# Tuning a minibinder against kiwifruit pKIWI502

A tyrosine on a strand of the target sat in the middle of the binding site, where a binder could both lean against it and hydrogen bond to it. The target was the FAD-binding FR-type domain of fruit protein pKIWI502, and its partner was a 64-residue minibinder.

Target sequence: YIWTPVPISRVLPAAAESLFKVIVDLSRSPDLVYNFVSPGQYVQIRIPEAIVNPPPRPAYFYIASPPSLVKKNLEFEFLIRSVPGTTSEVLCSLKEGDVVDLTQIIGRGFDI

Starting binder: MEPIFEDMKLKTKKGIIESILIPKLKDSDNPLYFLYDKKDGKLLQAYEKKDGKLVPIFLFPTND

That tyrosine was Y62. The binder also reached the target's G109 and F110 in a loop, and L79 and R81 on a strand. Every structure and outcome here was computed, with no binding experiment behind it.

Each mutant was made from the parent sequence, meaning the best design so far, and only improvements were carried forward. All mutations were in the binder.

## N30→F

N30, in a binder loop, touched target F61 and hydrogen bonded to the backbone of L79 and R81. With N30→F, predicted binding moved in neither direction. The ring lay against target R81 and V83, while the hydrogen bonds from binder positions 28 to 30 disappeared. New packing may have offset the lost polar contacts.

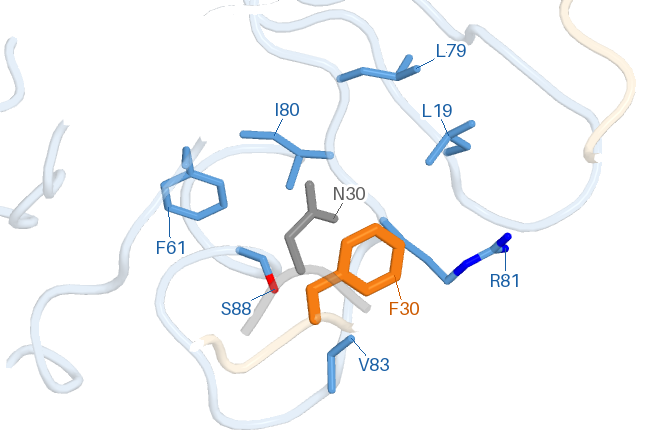
N30→F near target F61, L79, R81 and V83, with the old side chain gray, the new one orange and target residues blue. The close-ups each come from a single predicted structure, whose polar contacts are dashed; the discussion ignores those that don't recur across predictions.

## Y36→F + D40→T

Y36, on the third strand, touched target P39 and F110 and hydrogen bonded to the backbone of I63. The binder's loop residue D40 had no stable contact. Once both mutations were made, the modelled interaction was strengthened, and this became the parent sequence.

F36 gave up the hydrogen bond but added target A64, while T40 grazed P66 and I112. This largely nonpolar patch may prefer a ring without a hydroxyl, although neither mutation was tested alone.

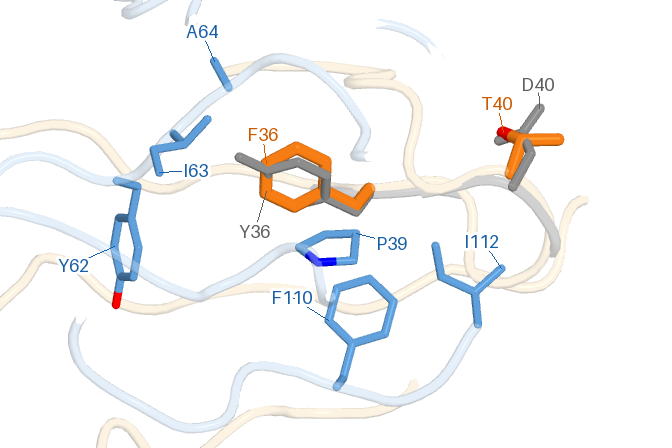
Y36→F + D40→T with target P39, I63, A64, F110 and I112.

## I20→S

I20, on the second strand, rested against target F110. When I20→S was introduced into the parent sequence, predicted binding was weakened. Serine still reached F110, but such a small polar side chain probably offered the ring too little nonpolar surface.

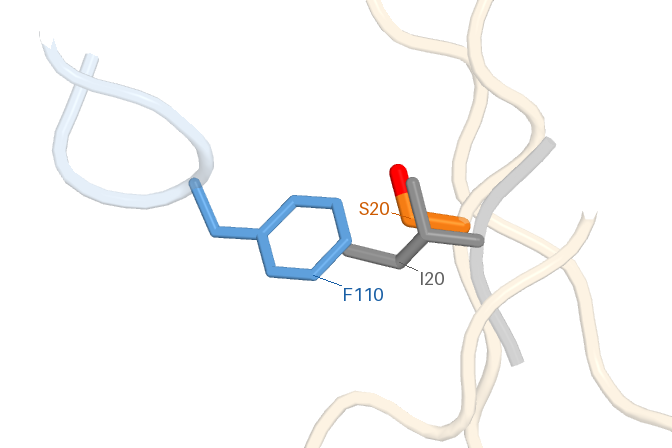
I20→S beside target F110.

## I20→T

Threonine was next to replace the isoleucine facing target F110. The calculations indicated that I20→T was neutral toward complex formation, and the contact remained. Unlike serine, threonine shares isoleucine's branched shape and carries a methyl group, which may have been enough.

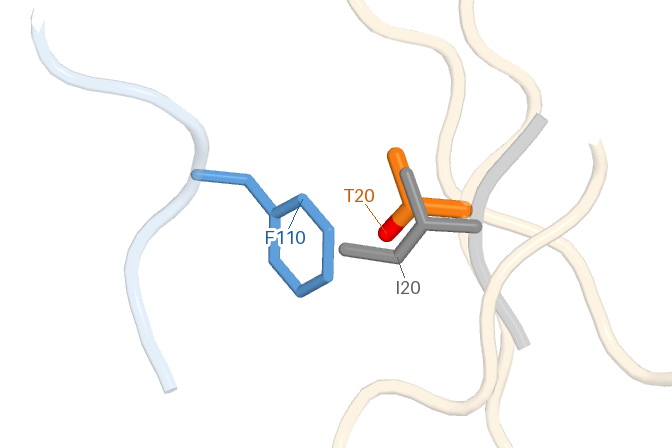
I20→T beside target F110.

## L32→Y

The binder's loop residue L32 nestled against target L19 and L79. For predicted binding, L32→Y was detrimental. Tyrosine kept L19 and hydrogen bonded to both the side chain and backbone of R81, but neither it nor binder L59 touched target L79 any longer. The added polar contacts apparently could not repay the lost packing between leucines.

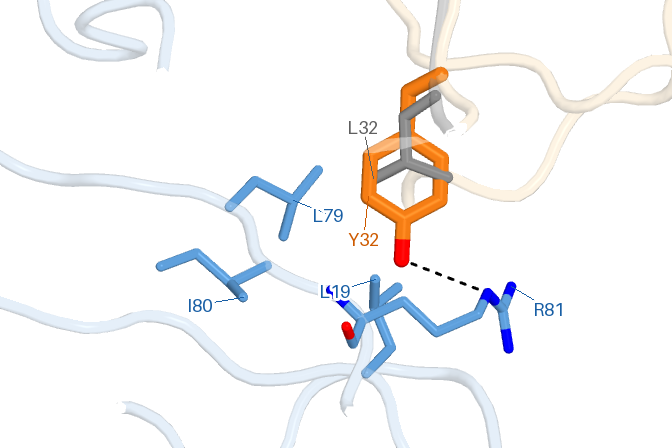
L32→Y among target L19, L79, I80 and R81.

## F5→S

F5, on the first strand, lay across target G40, G109 and F110. F5→S sent predicted binding downward. Serine made no lasting contact, and binder P3 came off target Y42. Glycines leave their backbone accessible to a flat ring, and serine was probably too short to reach it.

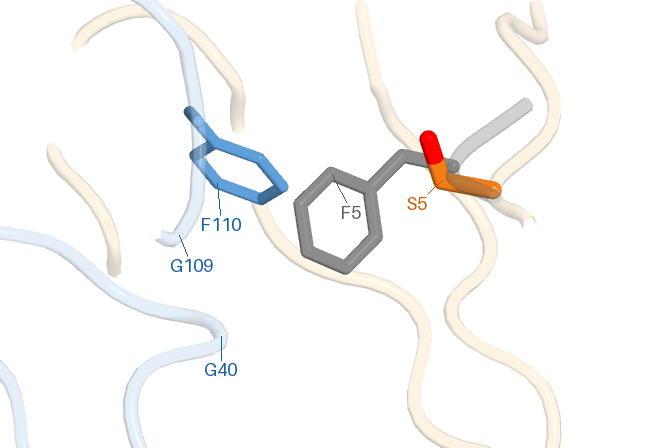
F5→S with target G40, G109 and F110.

## P23→E + F60→K

P23, on the second strand, hydrogen bonded through its backbone to target Y62. The binder's loop residue F60 touched target P13, A14 and A15 and paired backbones with A14. With both mutations made, the modelled interaction held at about the level of the parent sequence.

Both hydrogen bonds survived, although the P13 contact and some others elsewhere were lost. Bonds made by the backbone need no particular side chain, which may explain the tolerance.

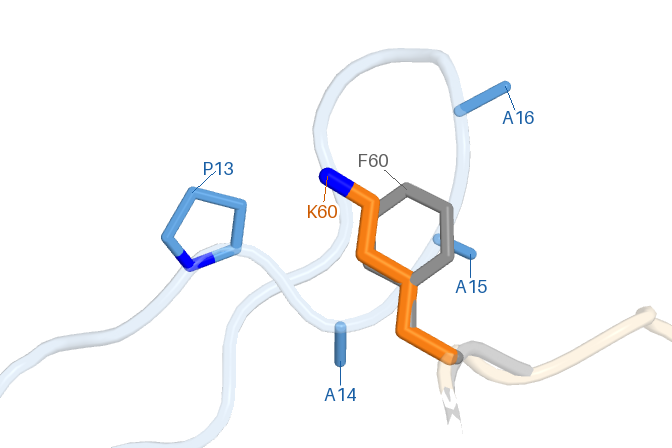
F60→K alongside target P13, A14, A15 and A16.

## P31→I

P31, in a binder loop, touched target R81 and V83. Introducing P31→I left predicted binding essentially unchanged. Isoleucine kept only R81, and other contacts slipped, including the hydrogen bond from binder N30 to that residue's backbone. The contacts did not explain why these losses cost so little.

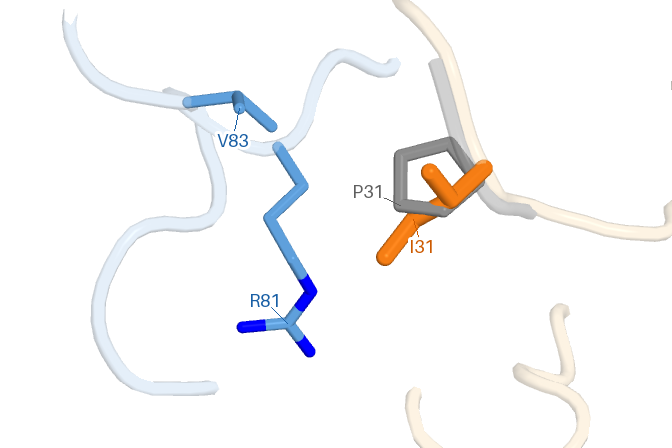
P31→I next to target R81 and V83.

## I22→D

I22, on the second strand, touched target Y62 and F110. According to the calculations, I22→D disfavored complex formation. Aspartate only brushed Y62, and binder M1, P3 and F5 lost contacts too. A carboxylate is costly to strip of water and was probably a poor match for these aromatic neighbors.

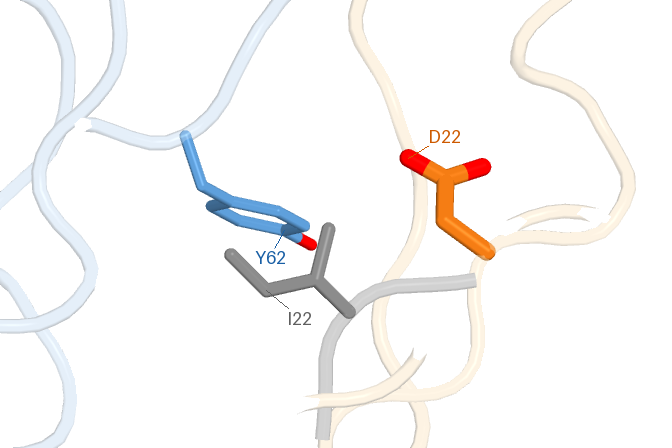
I22→D beside target Y62, with the old binder laid onto the new pose.

## F34→H

F34, on the third strand, contacted target Y62 and L79. F34→H was beneficial for predicted binding and joined the parent sequence.

Histidine kept only Y62. Elsewhere, binder D29 gained a salt bridge to target R57, and binder L32 and E48 settled against target I80 and R81 respectively, while a few other contacts lapsed. The smaller, more polar ring may have let the surrounding interface seat better.

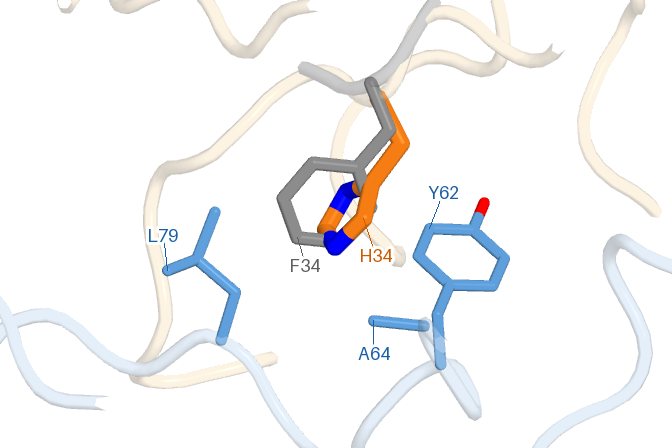
F34→H with target Y62, A64 and L79.

## P23→A

Binder P23 still held target Y62 through a backbone hydrogen bond. With P23→A, predicted binding showed no real shift. Alanine kept the bond, and binder P3 regained target Y42. As with glutamate earlier, the backbone seemed to matter more here than the proline ring.

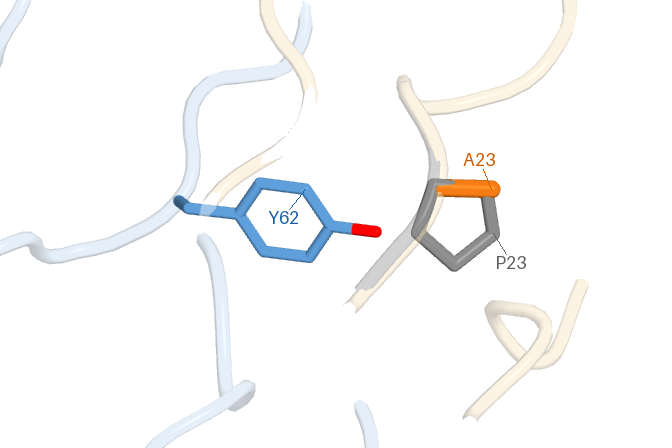
P23→A beside target Y62.

## F5→T

In this parent sequence, F5 covered target G109 and F110. Once F5→T was made, the modelled interaction was severely undermined. Threonine found no stable partner, and the recently gained contacts with target R57 and I80 vanished. A short branched residue had sufficed at position 20, but it apparently could not match the reach of a ring here.

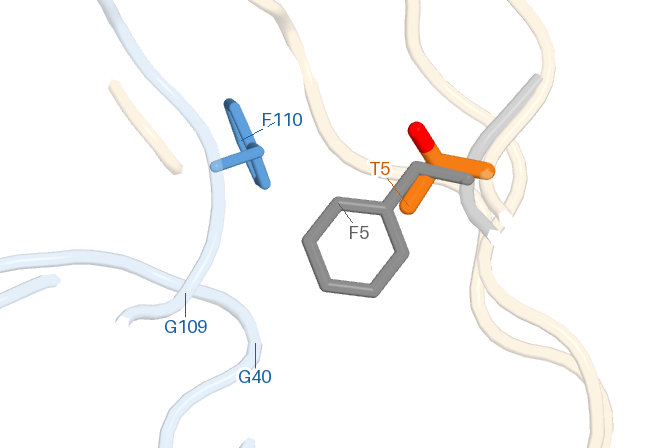
F5→T with target G40, G109 and F110.

## P23→D + N30→W

Binder P23 bonded to target Y62, while binder N30 touched target F61 and I80 and hydrogen bonded to the backbone of L79 and R81. When the pair of mutations was introduced, predicted binding was weakened.

D23 kept its backbone bond. W30 lost the asparagine's hydrogen bonds and lay on target R81 and V83, and binder L32 came away from target L19 and I80. Tryptophan may have disturbed the loop more than phenylalanine had, but its effect could not be separated from the aspartate's.

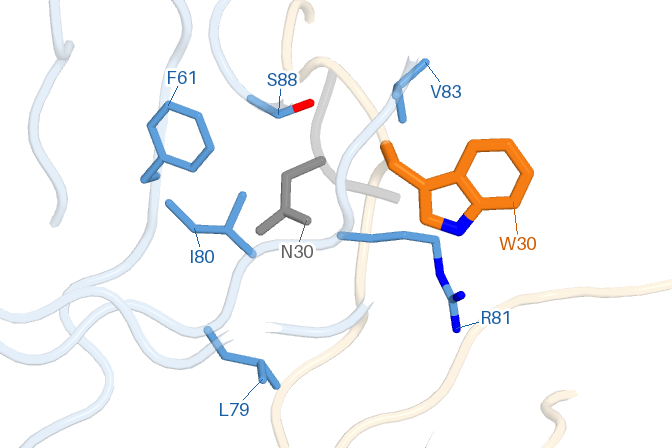
N30→W near target F61, L79, I80, R81 and V83.

## I22→A

Binder I22 still lay against target Y62 and F110. The calculations indicated that I22→A strongly favored complex formation, and this mutant became the parent sequence.

Alanine kept only Y62. Binder P3, F5 and D29 picked up target Y42, G40 and A59 respectively, while the losses included F5's contact with target F110 and the salt bridge to R57. A methyl group may have allowed a closer fit than isoleucine without the charge of aspartate, though the contacts alone did not explain so large a gain.

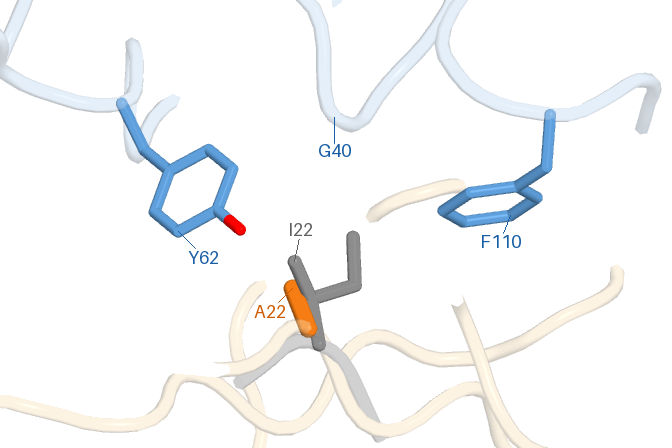
I22→A with target G40, Y62 and F110.

## N30→D

Binder N30 remained against target F61 and I80, hydrogen bonded to the backbone of L79 and R81. For predicted binding, N30→D was detrimental. Aspartate retained only F61, and binder L32 lost target L19.

Asparagine's amide can donate hydrogen bonds to backbone carbonyls, whereas a carboxylate cannot. Phenylalanine had also lost those bonds, but it brought new packing and no charge, which may explain the difference.

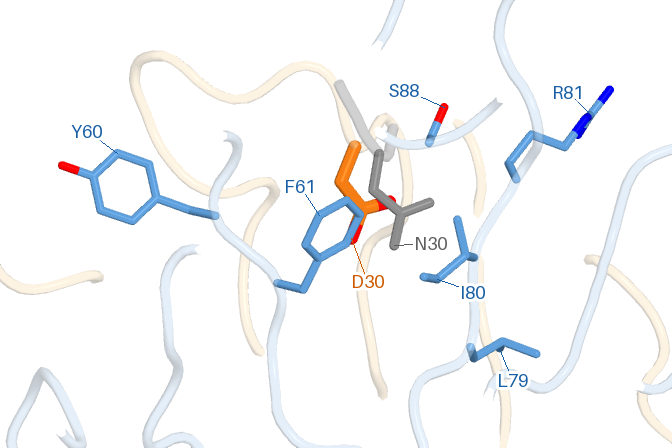
N30→D near target F61, L79, I80 and R81.

## D64→Q

D64, at the binder's C terminus, had no lasting contact with the target. Predicted binding stayed level with D64→Q. Glutamine found no partner either, so this end probably contributed little, although binder L59 did pick up target L79.

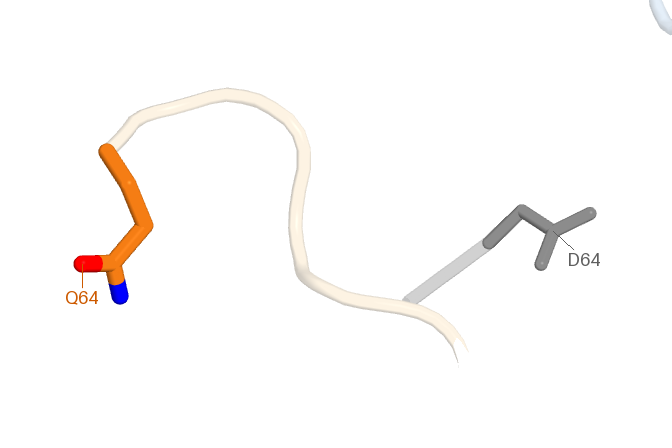
D64→Q with the old binder laid onto the new pose and no target residue close enough to draw.

## F58→I

F58, on the fifth strand, touched target A15 and L19. After F58→I, the modelled interaction was preserved much as in the parent sequence. Isoleucine kept A15, lost L19 and formed a hydrogen bond between its backbone and that of target A16, plausibly an even trade.

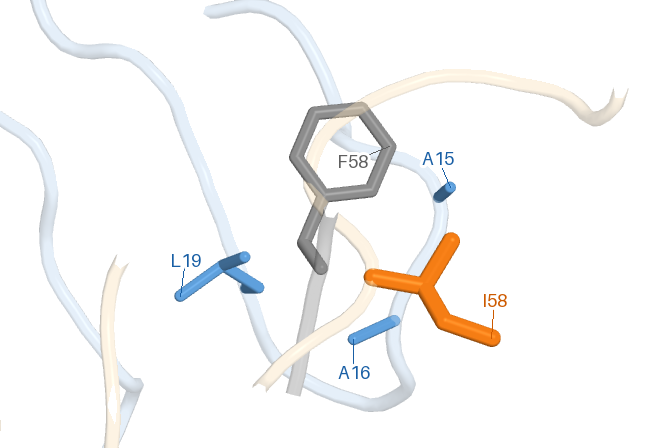
F58→I with target A15, A16 and L19.

## F5→K

Binder F5 now rested on target G40 and G109. When F5→K was introduced, predicted binding was greatly weakened. Lysine held no steady contact, even as binder A22 and F36 regained target F110 and P39 respectively. Lysine is long but flexible and charged, so taken with serine and threonine it suggested that this spot needed a broad nonpolar face as well as reach.

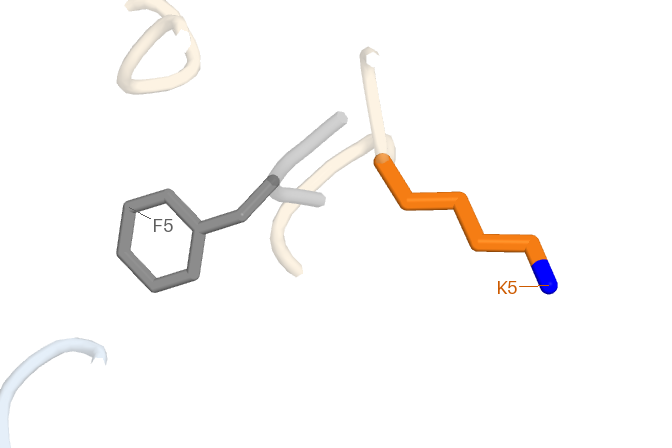
F5→K with the old binder laid onto the new pose and no target residue close enough to draw.

## K42→S

K42, in a binder loop, only skimmed target P66. The calculations found K42→S neutral toward complex formation. Serine skimmed the same proline, suggesting a position too peripheral for its length or charge to matter much.

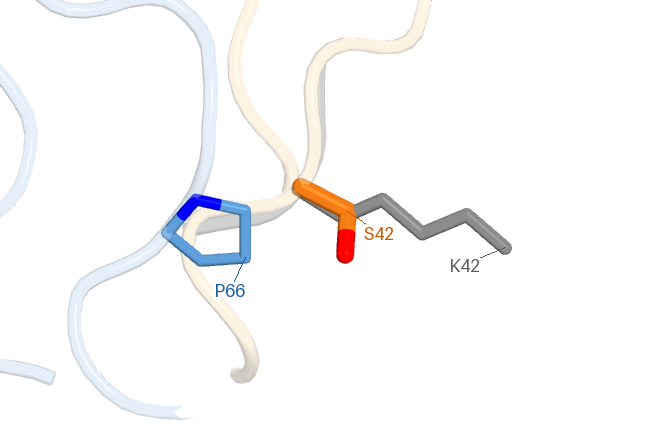
K42→S beside target P66.

## The best design and what the target wanted

The best design was the I22→A mutant, which carried I22→A + F34→H + Y36→F + D40→T. It was predicted to bind far better than the starting binder, and its interface was modelled with confidence.

Final binder: MEPIFEDMKLKTKKGIIESILAPKLKDSDNPLYHLFDKKTGKLLQAYEKKDGKLVPIFLFPTND

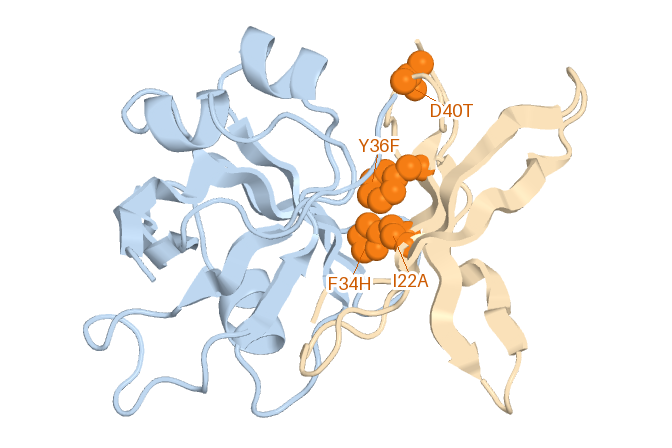
The final complex, with the target pale blue, the binder pale orange and side chains that differ from the start as orange spheres.

The predictions favored keeping an aromatic ring at binder position 5, over target G40 and G109. Around target Y62 they favored less bulk, with alanine at 22 and histidine at 34, alongside a backbone hydrogen bond from 23. Against target F110, isoleucine or threonine served at 20, and phenylalanine at 36 did well when paired with threonine at 40.

Along the target strand from L79 to R81, the models favored leucine at binder position 32, and nothing tried at 30 beat asparagine with its hydrogen bonds to the backbone. Binder L25, S28 and D29 also lined the interface but were never varied. Positions 23, 31, 42, 58, 60 and 64 each accepted a substitution with little predicted effect.

The changes to avoid, by these predictions, were polar or charged replacements at 5, serine at 20, a negative charge at 22 or 30, tyrosine at 32, and tryptophan at 30 combined with aspartate at 23.